# Fitting a Minibinder to a BON Domain-Containing Protein

How can a small protein grip a surface that is partly greasy and partly charged? This site, on a BON domain-containing protein from Burkholderiales, mixes nonpolar side chains with arginines and other polar groups, mostly on helices. Covering the former is usually favorable, while burying the latter without partners is costly.

Target sequence: MKHAAPVLALLCAVAAPHAASAQDAAAPLKQNWFDDPFFRVSAGLPGCPEPEGPFYTAEERRIQIHSRLERGTSCWLAGKCSDSNAYRYDKPLAPKVRAALEAVPGLRRGSVWVMVQRRWVYLQGCVPSPALARQLERAARALPDVEAVVPDLMVGARGKPPYPVAGR

Starting binder: EDRIVWEDEEDGIKTYFTSSGTLVFKFDDAADKDLISKDIDSFKNLKNVSISEEEKGNSYYIKITKKQ

Here is the predicted structure of the unmutated complex.
């Protein structure tokens, strides 16, 4: 026979509805809504700020949908793409970009991220020298499906990076 | 009427390509109309592009044809 000790139900505080205060509002969640390729290929420079990448709030996502329609279509209108949506090239292109960059001597001395959007390759992060930045750009640009390379790399890990930084 | 060669949809915007070579954006939200119209404004300066906009029922259409 179990002893039923009276549970102290005296604190039947009616659970006040949780009211989120302005101070409890978290920064809006950011997600990679479009599943654009974004990955790090090296981590050799400590203190290199991480890029924001293709991560957006729900509000930013709506703006991005419309700009992506323009950017994805412009390649086809210019006669440079057979597909009217250039973003369709990005997923099969991403592993090729990774392999090309990993073949560059000295990559591991940098801290480099890659974003691929509509056949554009964004190189973001930090390198120990301008020569490595040029080698990485050249390697990505040599790939047949790459339309453009944006080398948003800074020399060293100090100063204002030339790319949007992940905020938390 | 043109036959749809392929189509896709993302976030309430339907994109399709017709047998006559027209790319169409179809959407139902009036706020999307203003944003898309702003983003495609640069296409209106291209000599090899024809753009038309249409409202039909509760839907908005932007039609883009590439000229030779």

All structures and binding changes here are computed, not measured. Each design applies swaps to the running best, initially this 68-residue binder, which has no reliable modelled pose.

## I64L + K66W

Q: Both binder positions lie on strand 5, with no dependable contacts yet. Does I64L + K66W improve predicted binding?

A: No, it is a regression. The model still cannot place the binder, so contacts offer no explanation.

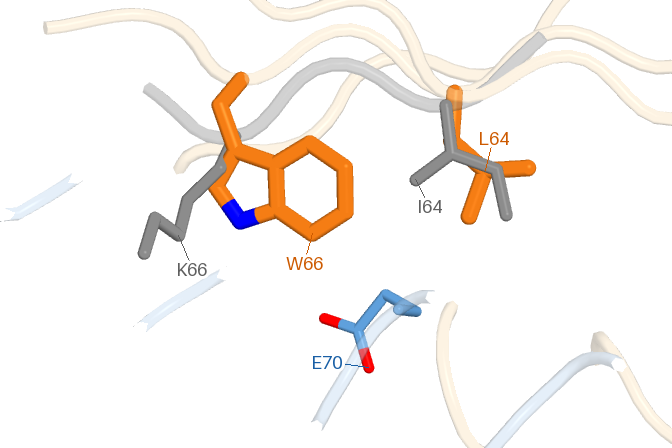
K66W and I64L near target E70, with the old binder overlaid on the new pose (old side chains gray, new orange, target residues blue). In every panel, a dashed line is a polar contact in that particular model; a bond that most other predictions lack is treated as absent in the text.

## L35I + I36L

Q: These binder helix residues also lack dependable contacts. Is L35I + I36L predicted to enhance affinity, reduce it or leave it unchanged?

A: Enhance it greatly, and this becomes the running best. A credible pose appears, with I35 against target H66 and L36 against target L69. Moving the side-chain branch points may let the helices fit together, though neither swap can be credited alone.

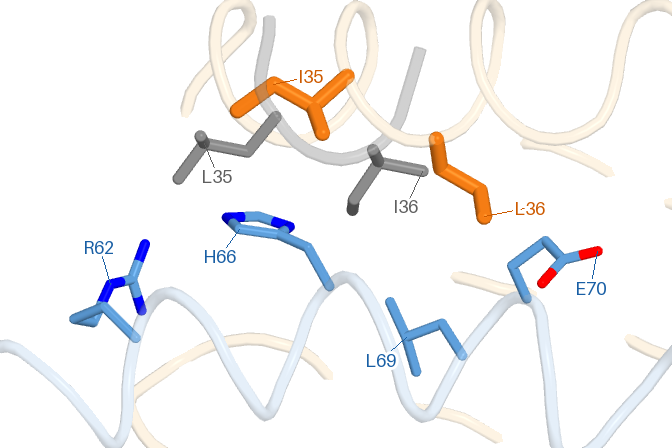
I36L and L35I with target R62, H66, L69 and E70.

## D11E

Q: Binder loop residue D11 touches target R61 and R62, making a salt bridge and a backbone hydrogen bond to R62. Would D11E be expected to bind less well?

A: No, better, and it is carried forward. E11 keeps those bonds, adds a salt bridge to R61 and touches target I65. Glutamate's extra methylene probably supplies the reach.

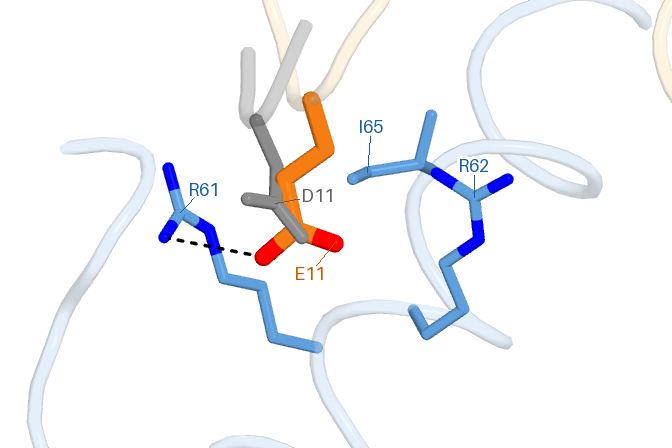
D11E with target R61, R62 and I65.

## F17I

Q: Binder F17, on strand 2, rests against target W76 and S84. Is F17I a predicted improvement?

A: No, a large regression, with no trustworthy pose left. Isoleucine probably cannot replace the broad ring beside the tryptophan.

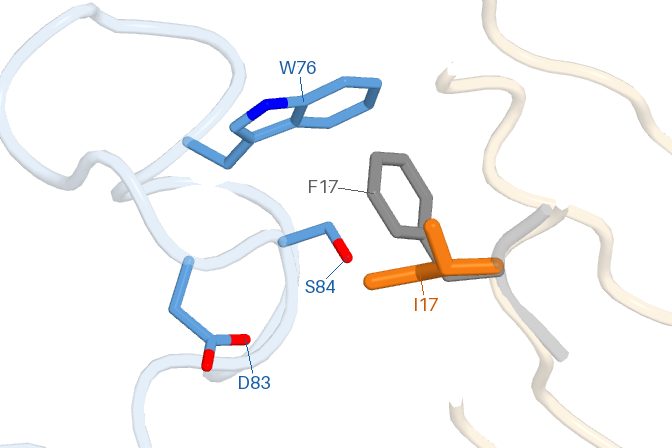
F17I overlaid on the earlier pose, with target W76, D83 and S84.

## I13K

Q: Binder I13, also on strand 2, contacts target L69. How would you classify the predicted effect of I13K?

A: Strongly affinity-reducing. The pose again becomes uncertain, plausibly because a charge is hard to bury against leucine.

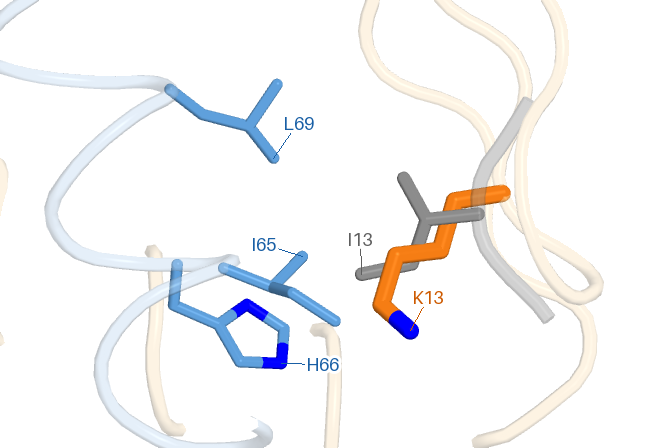
I13K with target I65, H66 and L69.

## V49I

Q: Binder V49, on strand 4, meets target L77. Would V49I bind less well in the model?

A: No, about as well, so V49 stays. Isoleucine makes the same contact, and its extra carbon seems to add little.

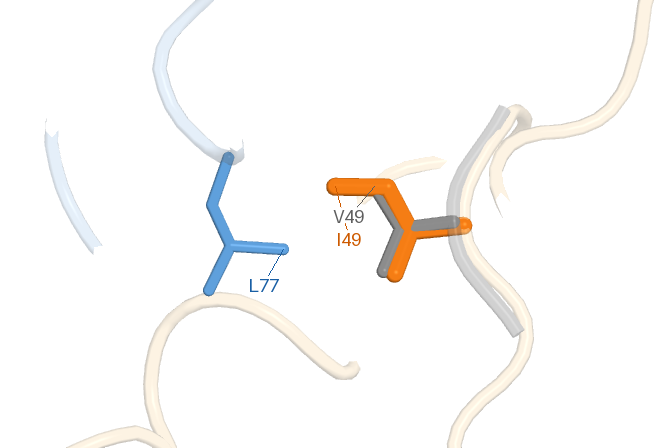
V49I with target L77.

## I40L

Q: Binder helix residue I40 only grazes target L77. Does I40L improve predicted binding?

A: Yes, and it joins the running best. L40 still only brushes L77, while binder D32 now leans on target H66. The local contact does not explain the gain, though leucine's preference for helices might help.

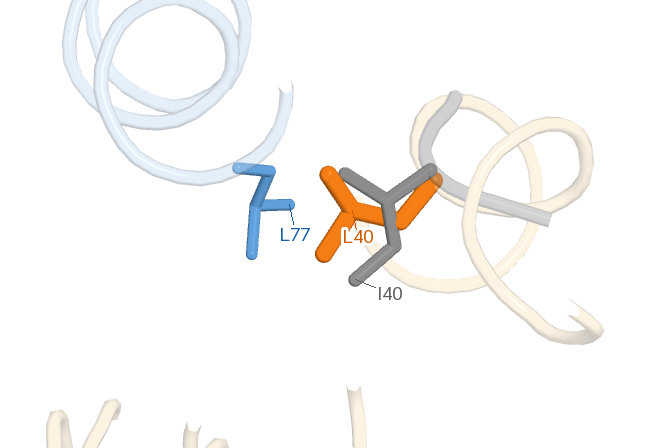
I40L with target L77.

## E11R

Q: Binder E11 pairs with target R61 and R62 and touches I65. Which way does E11R move predicted affinity, if at all?

A: Sharply down. The salt bridges vanish and R11 sits near the like-charged R62, making repulsion a likely cause. Binder W6 also loses target S84 and N85.

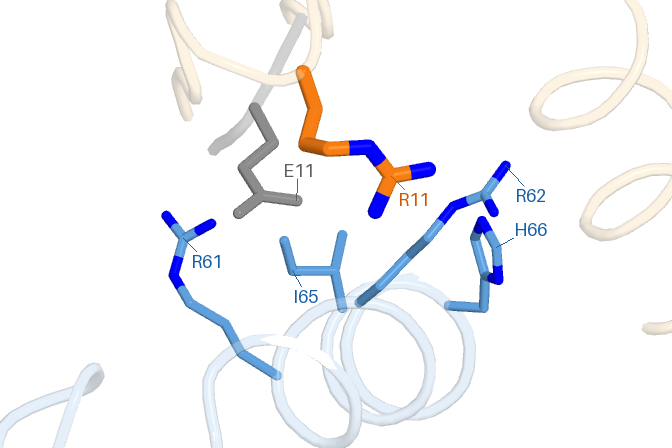
E11R with target R61, R62, I65 and H66.

## I35L + L40I

Q: In the binder helix, I35 contacts target H66 and L40 skims target L77. Would I35L + L40I, restoring the starting residues, be expected to bind less well?

A: Yes, much less well. L35 still meets H66, I40 grazes target E70 instead, and binder F25 loses target T73. The helix seems sensitive to side-chain shape, although this design cannot apportion the loss.

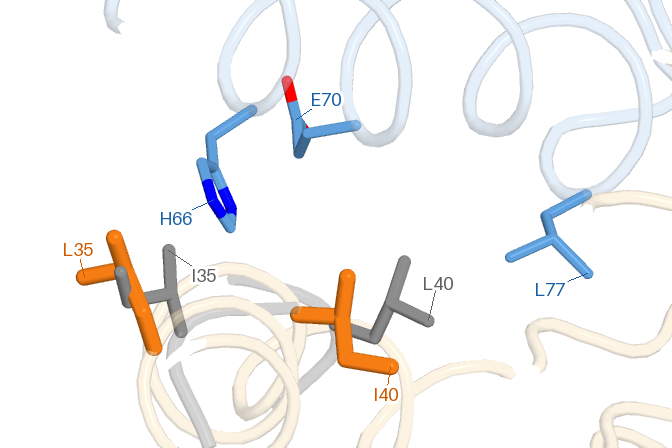
I35L and L40I with target H66, E70 and L77.

## F43L

Q: Binder helix residue F43 covers target S74, L77 and A78. Does F43L represent a predicted improvement?

A: No, a large regression. L43 reaches only L77, and binder F25 leaves target T73. Leucine is nonpolar too, but apparently too small to span this patch.

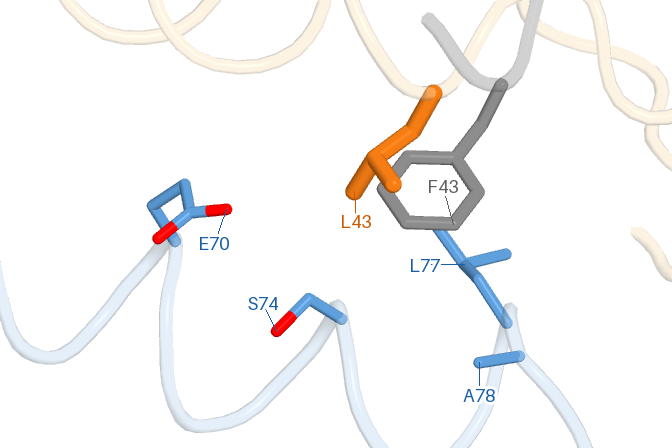
F43L with target E70, S74, L77 and A78.

## L23Y

Q: Binder L23, on strand 3, nestles against target T73, W76 and S84. Is L23Y affinity-enhancing, affinity-reducing or neutral in the model?

A: Affinity-reducing. Y23 loses T73, and binder W6 loses target S84 and N85. The bulkier ring may nudge neighboring strands out of place.

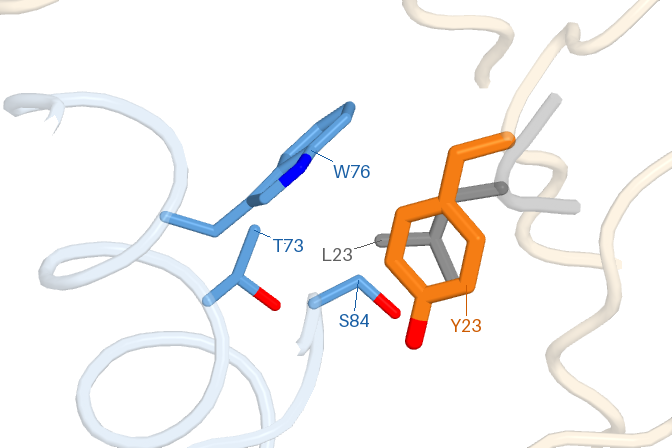
L23Y with target T73, W76 and S84.

## E11D + L23F

Q: Binder E11 bridges target R61 and R62, while L23 touches target T73, W76 and S84. Would E11D + L23F be predicted to bind less well?

A: Yes. D11 gives up the R61 salt bridge. F23 keeps leucine's partners, but binder W6 loses S84. Aspartate fared worse than glutamate earlier, so the ring's own effect is unclear.

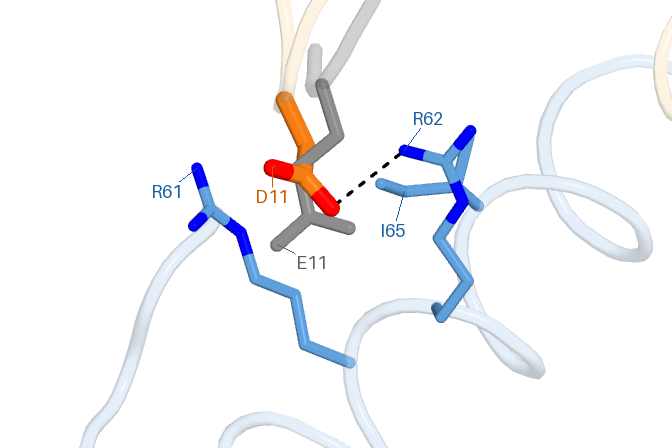
E11D with target R61, R62 and I65.

## V49I with L40 in place

Q: Binder V49 still touches target L77. Does V49I improve predicted binding now that the running best carries L40?

A: No, it is neither better nor worse. I49 again meets L77, suggesting that either side chain suffices. V49 remains.

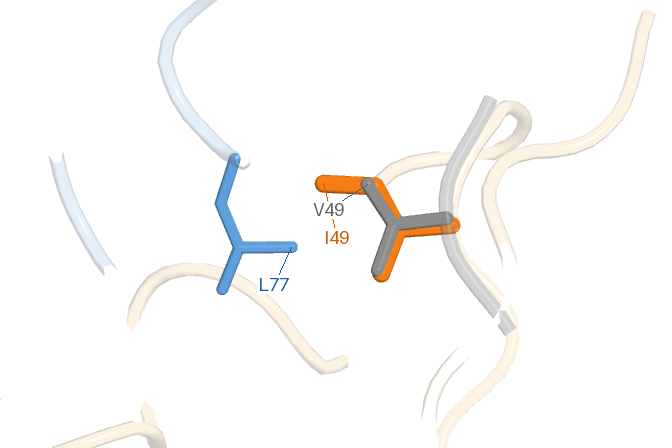
V49I with target L77.

## E10R + I13F

Q: Binder E10, on strand 1, touches target F34 and I65 and pairs with R61, while I13 contacts target L69. How would you classify the predicted effect of E10R + I13F?

A: Strongly affinity-reducing. R10 hydrogen-bonds to the backbone of target W33 but puts positive charge near R61. F13 spreads over target R62, I65, H66 and L69, and binder E11 loses its bonds to R62. Repulsion, crowding or both may outweigh the added contact.

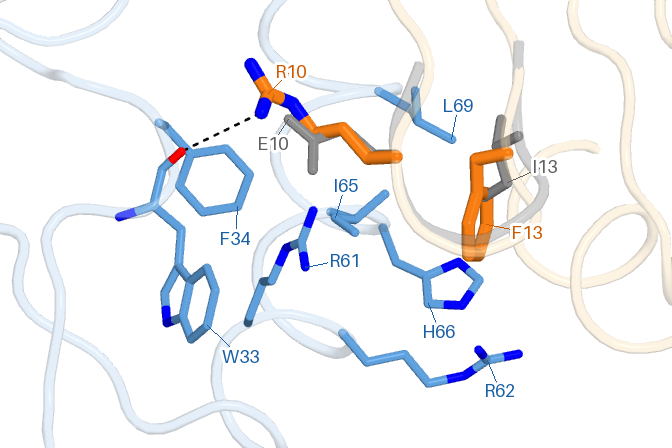
E10R and I13F with target W33, F34, R61, R62, I65, H66 and L69.

## D32P

Q: Binder helix residue D32 forms a salt bridge with target R62 and a hydrogen bond with H66. Would D32P bind less well in the model?

A: Yes, far less well. P32 makes only glancing contact with them, and the pose shifts. Proline's side chain can form neither bond, and it may also distort the helix.

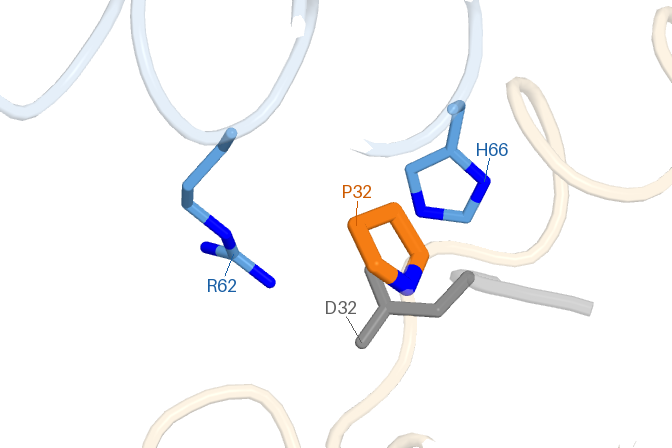
D32P with target R62 and H66, the old binder overlaid on the new pose.

## E10F

Q: Binder E10 lies against target F34 and I65 while pairing with R61. Is E10F a predicted improvement?

A: No, a large regression. F10 keeps the nonpolar contacts and adds target L69, but the salt bridge is gone and binder W6 leaves target S84 and N85. Together with the arginine variant, this suggests that negative charge matters here more than extra greasy surface.

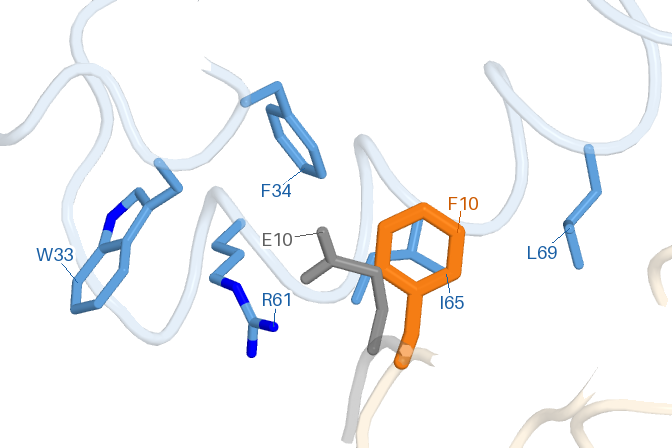
E10F with target W33, F34, R61, I65 and L69.

## I35V

Q: Binder I35 rests on target H66. Is I35V predicted to enhance affinity, reduce it or leave it unchanged?

A: Leave it about unchanged, so I35 stays. V35 still touches H66. Valine and isoleucine both branch next to the backbone, which may matter more here than length.

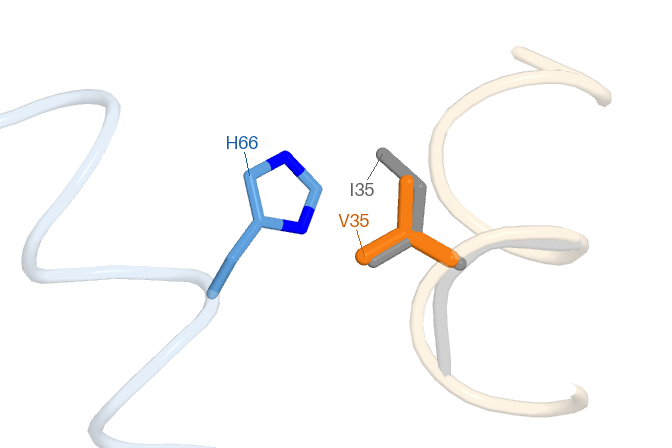
I35V with target H66.

## What this target wants

The best design overall carries D11E + L35I + I36L + I40L. It has a confidently modelled interface and is predicted to bind far better than the start.

Final binder: EDRIVWEDEEEGIKTYFTSSGTLVFKFDDAADKDILSKDLDSFKNLKNVSISEEEKGNSYYIKITKKQ

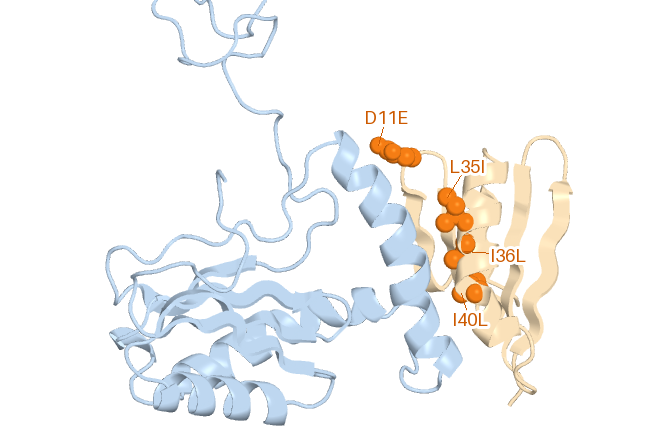
The final complex, with the target pale blue, the binder pale orange and side chains changed from the start as orange spheres.

The predictions favor acidic binder residues facing target R61 and R62: E10, D32 and E11, where glutamate does better than aspartate.

Along the target's helical surface, they favor closely fitted nonpolar side chains. Binder F17 lies beside target W76, and F43 spans target S74, L77 and A78. Binder I13 and L36 meet target L69, and L23 meets target T73 and W76. Valine or isoleucine serves at binder positions 35 and 49, and leucine is preferred at 40. Binder W6, F25, I64 and K66 also contact the target, but none was swapped alone.

The predictions argue against positive charge near the target's arginines or L69, trading the binder's acids for phenylalanine or proline, shrinking binder F17 or F43, and tyrosine at binder position 23.